# Editing a nanobody against a SnoaL-like domain-containing protein

The target, a SnoaL-like domain-containing protein: MQHKSLAYAQLINEFAQRKFTHNDIKSFVHRVFSMYERATVGNPRIPAEAFTDLVDEQVEVQFPDRTIQNRAEFLDWHRWIHGRLRSDDHDISNIQVENLCDGRYQARFQVRWRAEFLDGQYTDLKLEQRWVMREEDDLDHPVIETYQAAIADTLPGSTASEAERR

The starting nanobody, numbered sequentially rather than by an antibody scheme: QVQLQESGGGLVQPGGSLRLSCAASGFTVSDYSMSWVRQAPGEGREWVSTIFQNMGLIYYADSVEGRFTIARDNVKNTLYLLMDSLKSDDTAVYYCARRDQDRDFKVRYYWGQGTQVTVSS

Modelled complex:
């Protein structure tokens, strides 16, 4: 009658001591990207301040083009990018969640980001994503401590650079 | 073996123009996200502009948007910064940078030596 492993029993006990299941984390990933899109094309648009509780005060963000080192810079980046986007869309796939031994969560996933800019630029990118998140007693969602995004591929139809036009 | 060499800086009057160049060797410029970053005396480094790898999304800091243009020439393997309507606040050493992320998302920068731009009346 001992068909369950010691590893399985330890895993179940660990889950019972946590605030979020893996599906709660996956749901949170989807919600954040939904909020990004509503910040771009919503009516009314979600303001940058709505993202305040999603990230740690000392969040580290590593985008393909820059590093953001705290919450205030993250909100400034949101104000900046939303002032330049006409529309965007995120297709999220392959979310893999891992419980870290220190009570945190890691999510790794892919995003296909398509965006039209007010200046006429258009992009279609595949991005690899890695988030590390913690619990917060007063919140019903995790808080992002580390947010990493890297370009995996540039898809056909993206706007050529001005350098390539001469 | 990655090398970046900036040139084209100098002394210019307010309202003037300059073109900075960054000659790259050891890699192909279009394969990477490339940036211009500046540092005024006694201040930290300030991001100026980025052109993304391959397709070339282009971003500018608010302080330079509309006045500066980032560009690259794939034949010469060179990154440019065309600076118009220069102000005294643009006085700084300008660095060309390549930003790398590995598959573990660890970030490494490759920097040039910098070129001085001085805007004074």
């Amino acid at each position: 009658m001992q068909h369950k492993s010691l590893a399985y029993a330890q895993l179940i006990n660990e889950f019972a001591q946590r605030k979020f299941t893996h599906n709660d984390i996956k749901s949170f990933v989807h919600r954040v990207f939904s909020m990004y899109e509503r910040a771009t094309v919503g009516n009314p648009r979600i303001p940058a301040e709505a993202f305040t509780d999603l990230v740690d005060e000392q969040v580290e963000v590593q985008f393909p083009d820059r590093t953001i080192q705290n919450r205030a810079e993250f909100l400034d980046w949101h104000r900046w990018i939303h002032g330049r986007l006409r529309s965007d869309d995120h297709d999220i796939s392959n979310i893999q969640v891992e419980n870290l031994c220190d009570g945190r969560y890691q999510a790794r996933f892919q995003v296909r980001w398509r965006a039209e800019f007010l200046d006429g630029q258009y992009t279609d990118l595949k991005l690899e994503q890695r988030w590390v998140m913690r619990e917060e007693d007063d919140l019903d969602h995790p808080v992002i401590e580390t947010y990493q995004a890297a370009i995996a591929d540039t898809l056909p139809g993206s706007t050529a650079s001005e350098a390539e036009r001469r | 073996q990655v090398q970046l060499q900036e040139s084209g800086g100098g002394l210019v009057q307010p309202g003037g123009s300059l073109r900075l160049s960054c000659a790259a060797s050891g890699f192909t410029v279009s394969d990477y996200s490339m940036s211009w970053v500046r540092q005024a005396p006694g201040e930290g480094r300030e991001w100026v502009s980025t052109i993304f790898q391959n397709m070339g999304l282009i971003y500018y800091a608010d302080s330079v948007e509309g006045r500066f243009t980032i560009a690259r020439d794939n034949v010469k393997n060179t990154l440019y910064l065309l600076m118009d309507s220069l102000k005294s606040d643009d006085t700084a050493v300008y660095y060309c940078a390549r930003r790398d992320q590995d598959r573990d998302f660890k970030v490494r920068y490759y920097w040039g030596q910098g070129t001085q731009v001085t805007v004074s009346s």

All structures and outcomes here are predictions from a structural model, and none has been checked by experiment.

## Step 1: Lysine in place of Arg103

Can one positive residue stand in for another in the binder's CDR3 loop? Lysine scores below the starting design, which remains the incumbent, the best design so far. Arg103 has no stable contact with the target, yet the variant cannot be placed reliably. The contacts do not explain why.

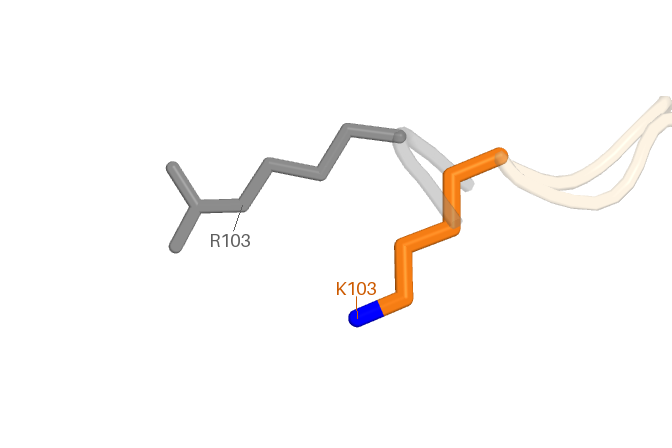
Lysine (orange) in place of Arg103 (gray), overlaid on the earlier pose, with no target residue (blue in other close-ups) near enough to draw. These views use one predicted model apiece and draw its polar contacts as dashes; some don't hold up in repeat predictions, and the text doesn't count them.

## Step 2: Isoleucine in place of Val107

What does one extra carbon do at binder position 107? It is predicted to impair binding, so valine stays. Val107 rests against the target's Gln62, whereas isoleucine leaves the binding geometry uncertain. There may be little room here for a larger side chain.

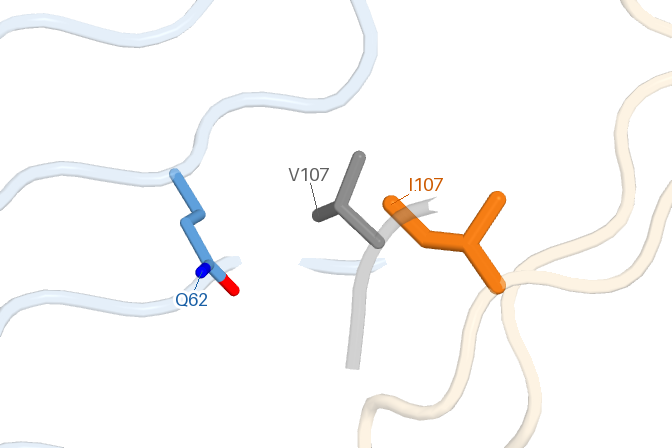
Isoleucine in place of Val107, beside the target's Gln62.

## Step 3: Glutamine in place of Ile58

How does CDR2 respond when a hydrophobic residue turns polar? Glutamine outperforms the incumbent in silico and is carried forward. Ile58 touches the target's Glu162 and hydrogen-bonds through its backbone to the target's Gln121, while glutamine has no lasting partner. Elsewhere, binder Leu57 loses contact with target Thr123, and binder Tyr59 gains a hydrogen bond to target Asp65. The benefit may therefore come indirectly, from how the loop settles.

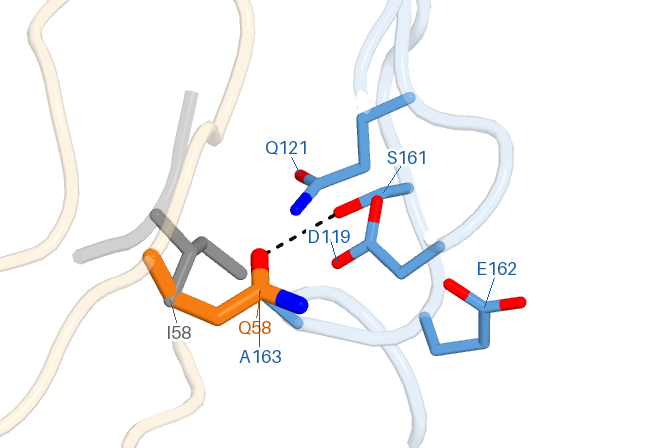
Glutamine in place of Ile58, near the target's Gln121 and Glu162.

## Step 4: Threonine in place of Phe52

What happens when an aromatic ring in CDR2 gives way to a small polar group? The result is a predicted gain, and the edit is kept. Phenylalanine lies against the target's Pro64 and Asp65. Threonine touches only Asp65, and binder Arg103 gains a hydrogen bond to the backbone of target Ala152. A compact, polar residue plausibly suits this acidic loop better.

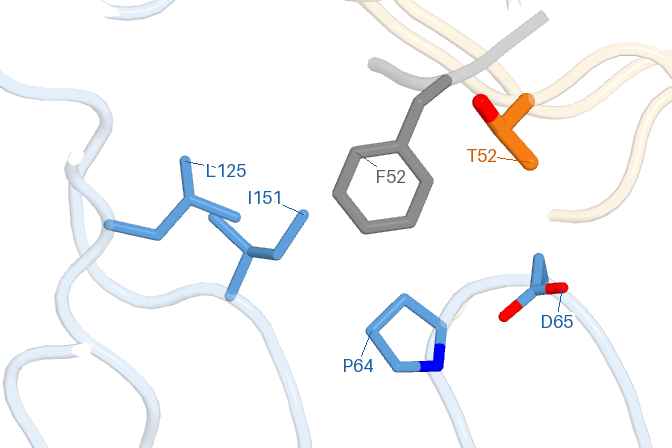
Threonine in place of Phe52, with the target's Pro64, Asp65, Leu125 and Ile151.

## Step 5: Asparagine in place of Tyr59

Does a similar exchange suit binder position 59? Asparagine scores far below the incumbent and is dropped. Tyr59 hydrogen-bonds to the target's Asp65 and Arg66 and leans on Arg66 and Trp80. Asparagine retains only Trp80, the pose shifts, and binder Met55 loses its backbone hydrogen bond to target Gln121. The shorter side chain probably cannot span tyrosine's partners.

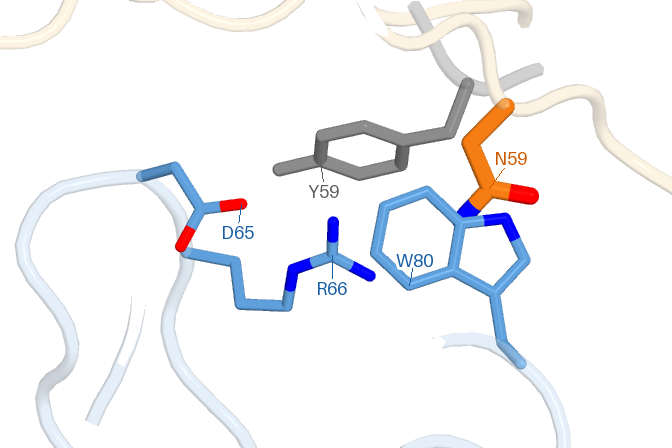
Asparagine in place of Tyr59, with the target's Asp65, Arg66 and Trp80.

## Step 6: Methionine in place of Phe105

How does a flexible hydrophobic chain compare with a ring in CDR3? It brings a large predicted loss, so phenylalanine stays. Phe105 lies across two target strands, covering Glu128 to Arg130 and Gln148 to Ala150. With methionine, no dependable binding arrangement emerges. A flat, rigid ring likely covers this surface better.

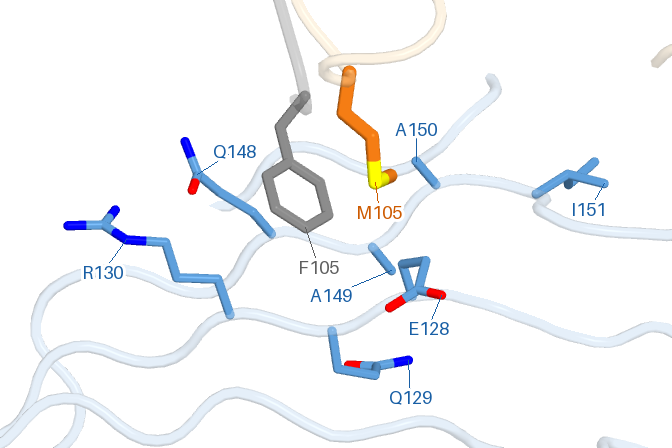
Methionine in place of Phe105, overlaid on the earlier pose beside the target's Glu128 to Arg130 and Gln148 to Ile151.

## Step 7: Isoleucine in place of Met55

What does a branched side chain do at position 55 in CDR2? It is predicted to improve binding and joins the incumbent. Both residues touch the target's Phe117 and hydrogen-bond through their backbone to its Gln121, but isoleucine gives up contact with target Thr123. No new contact explains the gain, though a less flexible side chain may be easier to hold against Phe117.

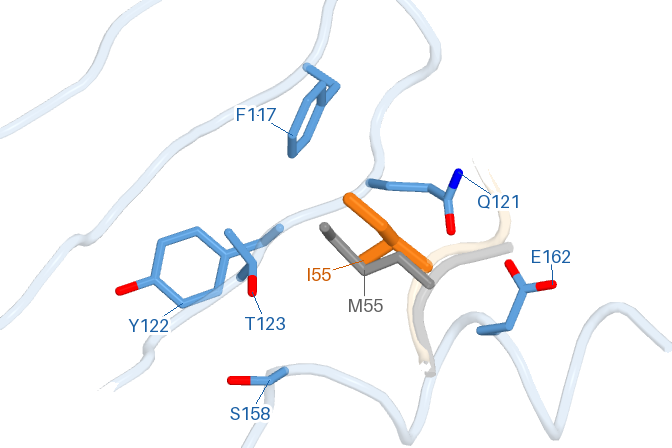
Isoleucine in place of Met55, near the target's Phe117, Gln121 and Thr123.

## Step 8: Tyrosine in place of Asp31

What follows from trading an acid for an aromatic residue in CDR1? The variant scores about level with the incumbent and is not adopted. Neither residue engages the target consistently, which may be why so large a chemical change is tolerated.

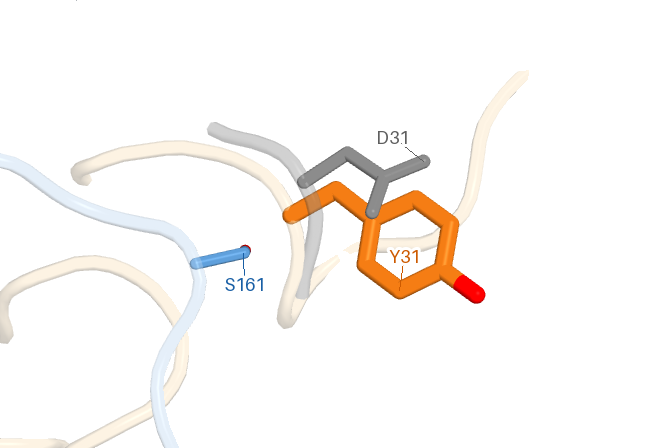
Tyrosine in place of Asp31, with the target's Ser161.

## Step 9: Phenylalanine in place of Tyr59

What if binder position 59 keeps its ring and sheds its hydroxyl? The variant underperforms by a wide margin in silico, and tyrosine stays. Phenylalanine cannot make tyrosine's side-chain hydrogen bonds at the target's Asp65 and Arg66. The binder adopts a different pose, with this ring against target Glu128, Gln148 and Ala150. Together with the asparagine result, this suggests that both the ring's reach and its polar tip matter.

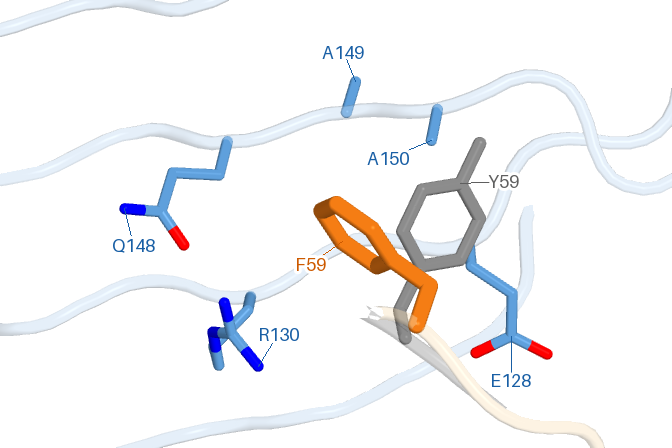
Phenylalanine in place of Tyr59, with the old binder overlaid on the new pose near the target's Glu128, Gln148 and Ala150.

## Step 10: Aspartate in place of Ser33

How does a negative charge fare at position 33 in CDR1? It is predicted to impair binding severely and is discarded. Ser33 sits against the target's Asp65, and the variant has no reliable placement. Repulsion between two neighbouring carboxylates is a likely cause.

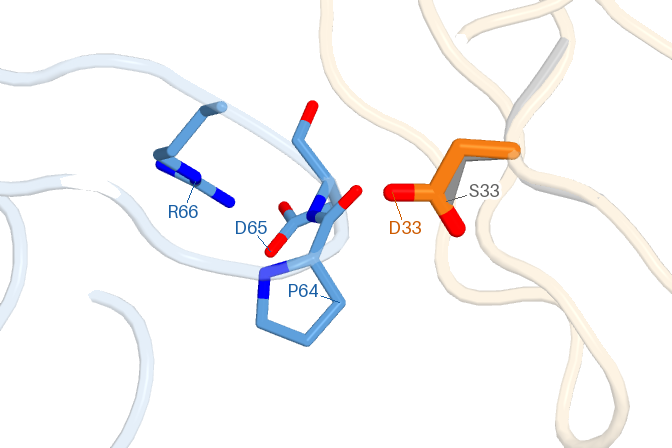
Aspartate in place of Ser33, overlaid on the earlier pose beside the target's Pro64, Asp65 and Arg66.

## Step 11: Valine in place of Phe105

Does a compact, branched residue suit binder position 105? Valine scores far below the incumbent and is set aside. The ring's broad contact with the two target strands gives way to an uncertain complex. Since methionine also falls short, hydrophobicity alone seems insufficient here.

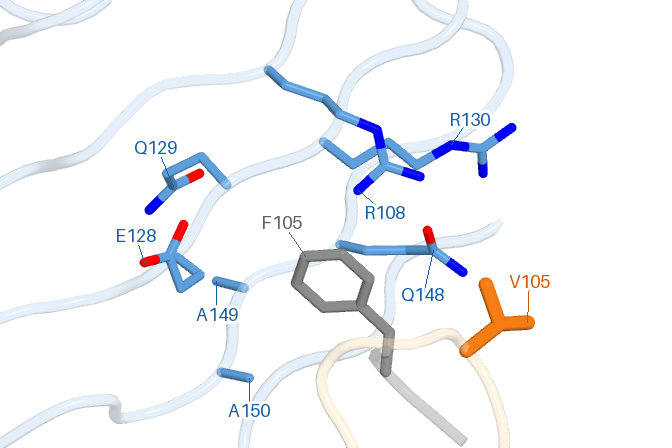
Valine in place of Phe105, overlaid on the earlier pose near the target's Glu128 to Arg130 and Gln148 to Ala150.

## Step 12: Glycine in place of Ile55

What happens with no side chain at binder position 55? The predicted loss is large, and isoleucine stays. The pose shifts, and the contacts with target Phe117 and Gln121 are replaced by a hydrogen bond between glycine's backbone and that of target Ala160. Glycine probably both removes a hydrophobic anchor and loosens the loop.

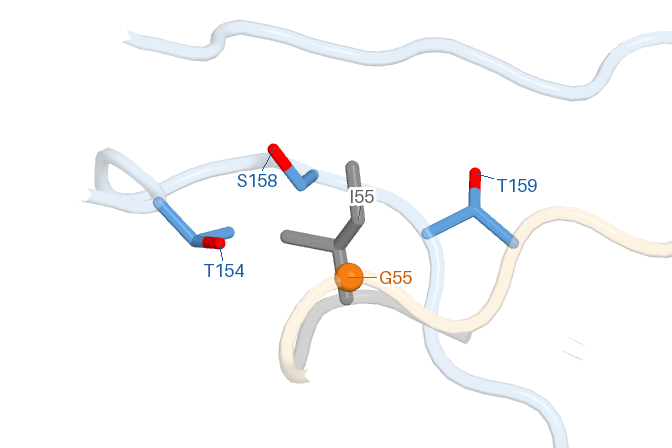
Glycine in place of Ile55, with the old binder overlaid on the new pose near the target's Thr154, Ser158 and Thr159.

## Step 13: Tryptophan in place of Gln101

How does a broad aromatic surface perform at position 101 in CDR3? It underperforms heavily in silico, so glutamine remains. Gln101 hydrogen-bonds to the backbone of target Ala149 and touches Ala150, while the variant cannot be positioned with confidence. Tryptophan may be too bulky, or unable to reproduce that bond.

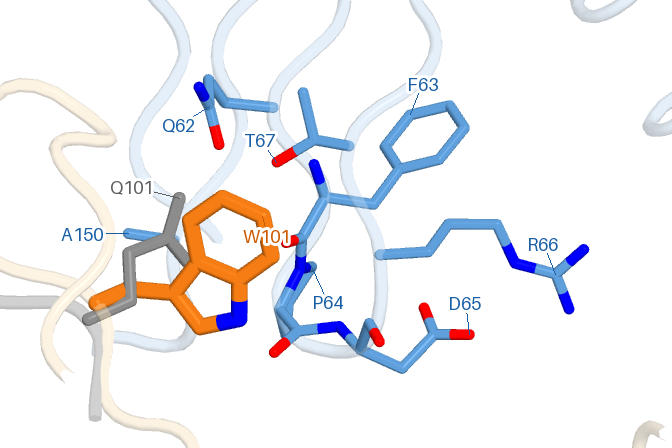
Tryptophan in place of Gln101, overlaid on the earlier pose with the target's Gln62 to Thr67 and Ala150.

## Step 14: Tyrosine in place of Ile55

And what of a larger residue at binder position 55? Tyrosine scores below the incumbent and is not kept. It leaves the target's Phe117 and Gln121 to lie against Thr123, Asp124, Leu125 and Thr154, hydrogen-bonding to the target backbone at Asp124 and Leu155. More contacts need not mean a better design. Across the residues tried here, a medium-sized hydrophobic chain beside Phe117 appears to fit best.

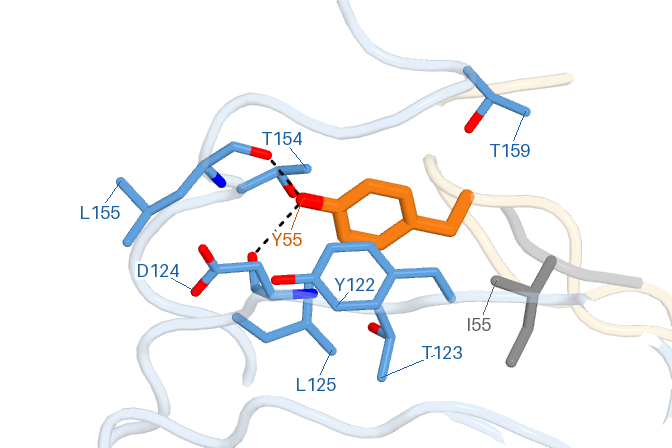
Tyrosine in place of Ile55, near the target's Thr123, Asp124, Leu125, Thr154 and Leu155.

## Step 15: Glycine in place of Arg99

What comes of removing a long, charged side chain from CDR3? It produces a large predicted loss, and arginine is retained. Arg99 hydrogen-bonds to the target's Gln62 and Thr67 and to its backbone at Phe63, Pro64 and Arg66, while lying along Asp65 and Arg66. The variant has no well-defined pose, probably because this network helps fix the binder's orientation.

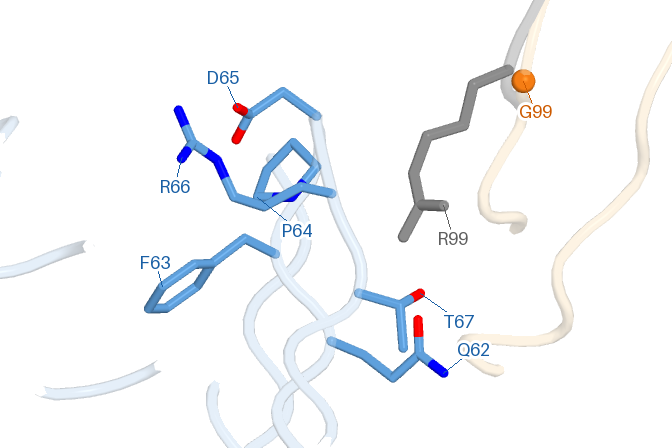
Glycine in place of Arg99, overlaid on the earlier pose beside the target's Gln62 to Thr67.

## Step 16: Isoleucine in place of Val29

What does a little more bulk do at position 29 in CDR1? Predicted binding is essentially unchanged, and the incumbent stands. Neither side chain makes a persistent target contact, so the added carbon presumably has little bearing on the interface.

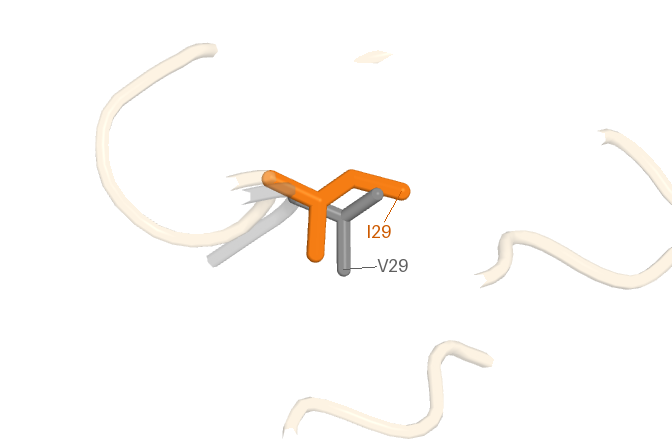
Isoleucine in place of Val29, with no target residue near enough to draw.

## Step 17: Lysine in place of Arg99

Can a different positive residue serve at binder position 99? Lysine scores far below the incumbent, so arginine stays. The hydrogen-bond network along the target's Gln62 to Thr67 gives way to an unreliable placement, as with glycine. Charge alone seems inadequate: arginine's flat guanidinium group can bridge more acceptors than lysine's single amine.

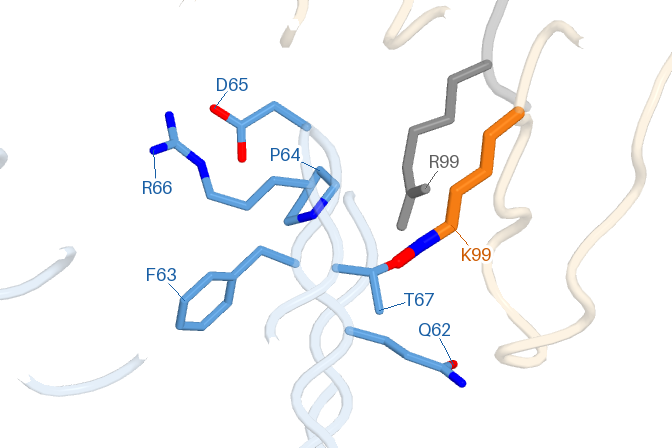
Lysine in place of Arg99, overlaid on the earlier pose beside the target's Gln62 to Thr67.

## The resulting design

The best design of the series: QVQLQESGGGLVQPGGSLRLSCAASGFTVSDYSMSWVRQAPGEGREWVSTITQNIGLQYYADSVEGRFTIARDNVKNTLYLLMDSLKSDDTAVYYCARRDQDRDFKVRYYWGQGTQVTVSS

It carries threonine in place of Phe52, isoleucine in place of Met55 and glutamine in place of Ile58, all in CDR2. It scores far above the start, and its interface is modelled with confidence.

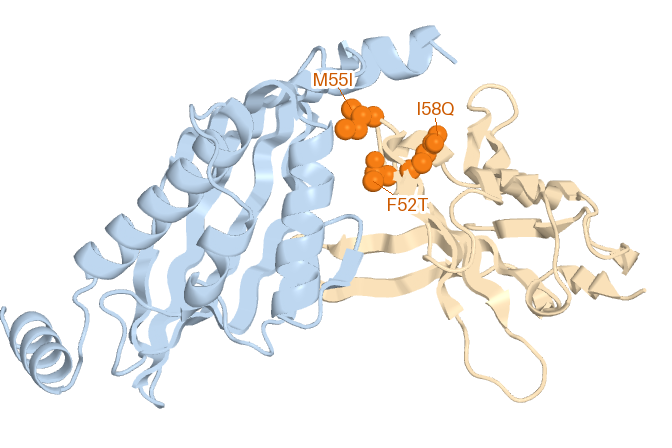
The final complex, with the target pale blue, the binder pale orange, and the edited Thr52, Ile55 and Gln58 side chains as orange spheres.

## What this target wants from a binder

The predictions favor a binder that meets the target's Gln62 to Thr67 with well-placed polar groups. Binder Arg99 supplies a hydrogen-bond network, Tyr59 links this stretch to target Trp80, and the small, neutral Ser33 and Thr52 sit against target Asp65.

On the target's strands, they favor the aromatic ring of binder Phe105 across Glu128 to Arg130 and Gln148 to Ala150, with binder Gln101 bonding to the adjoining backbone. They also prefer the medium-sized, branched Ile55 against target Phe117. Glutamine is preferred to isoleucine at binder position 58, apparently for indirect reasons.

The predictions argue against an acid at binder position 33, tryptophan at 101, methionine or valine at 105, asparagine at 59, glycine at 55 or 99, and tyrosine at 55. Even conservative edits call for care: lysine at 99 or 103, phenylalanine at 59 and isoleucine at 107 are all predicted to impair binding.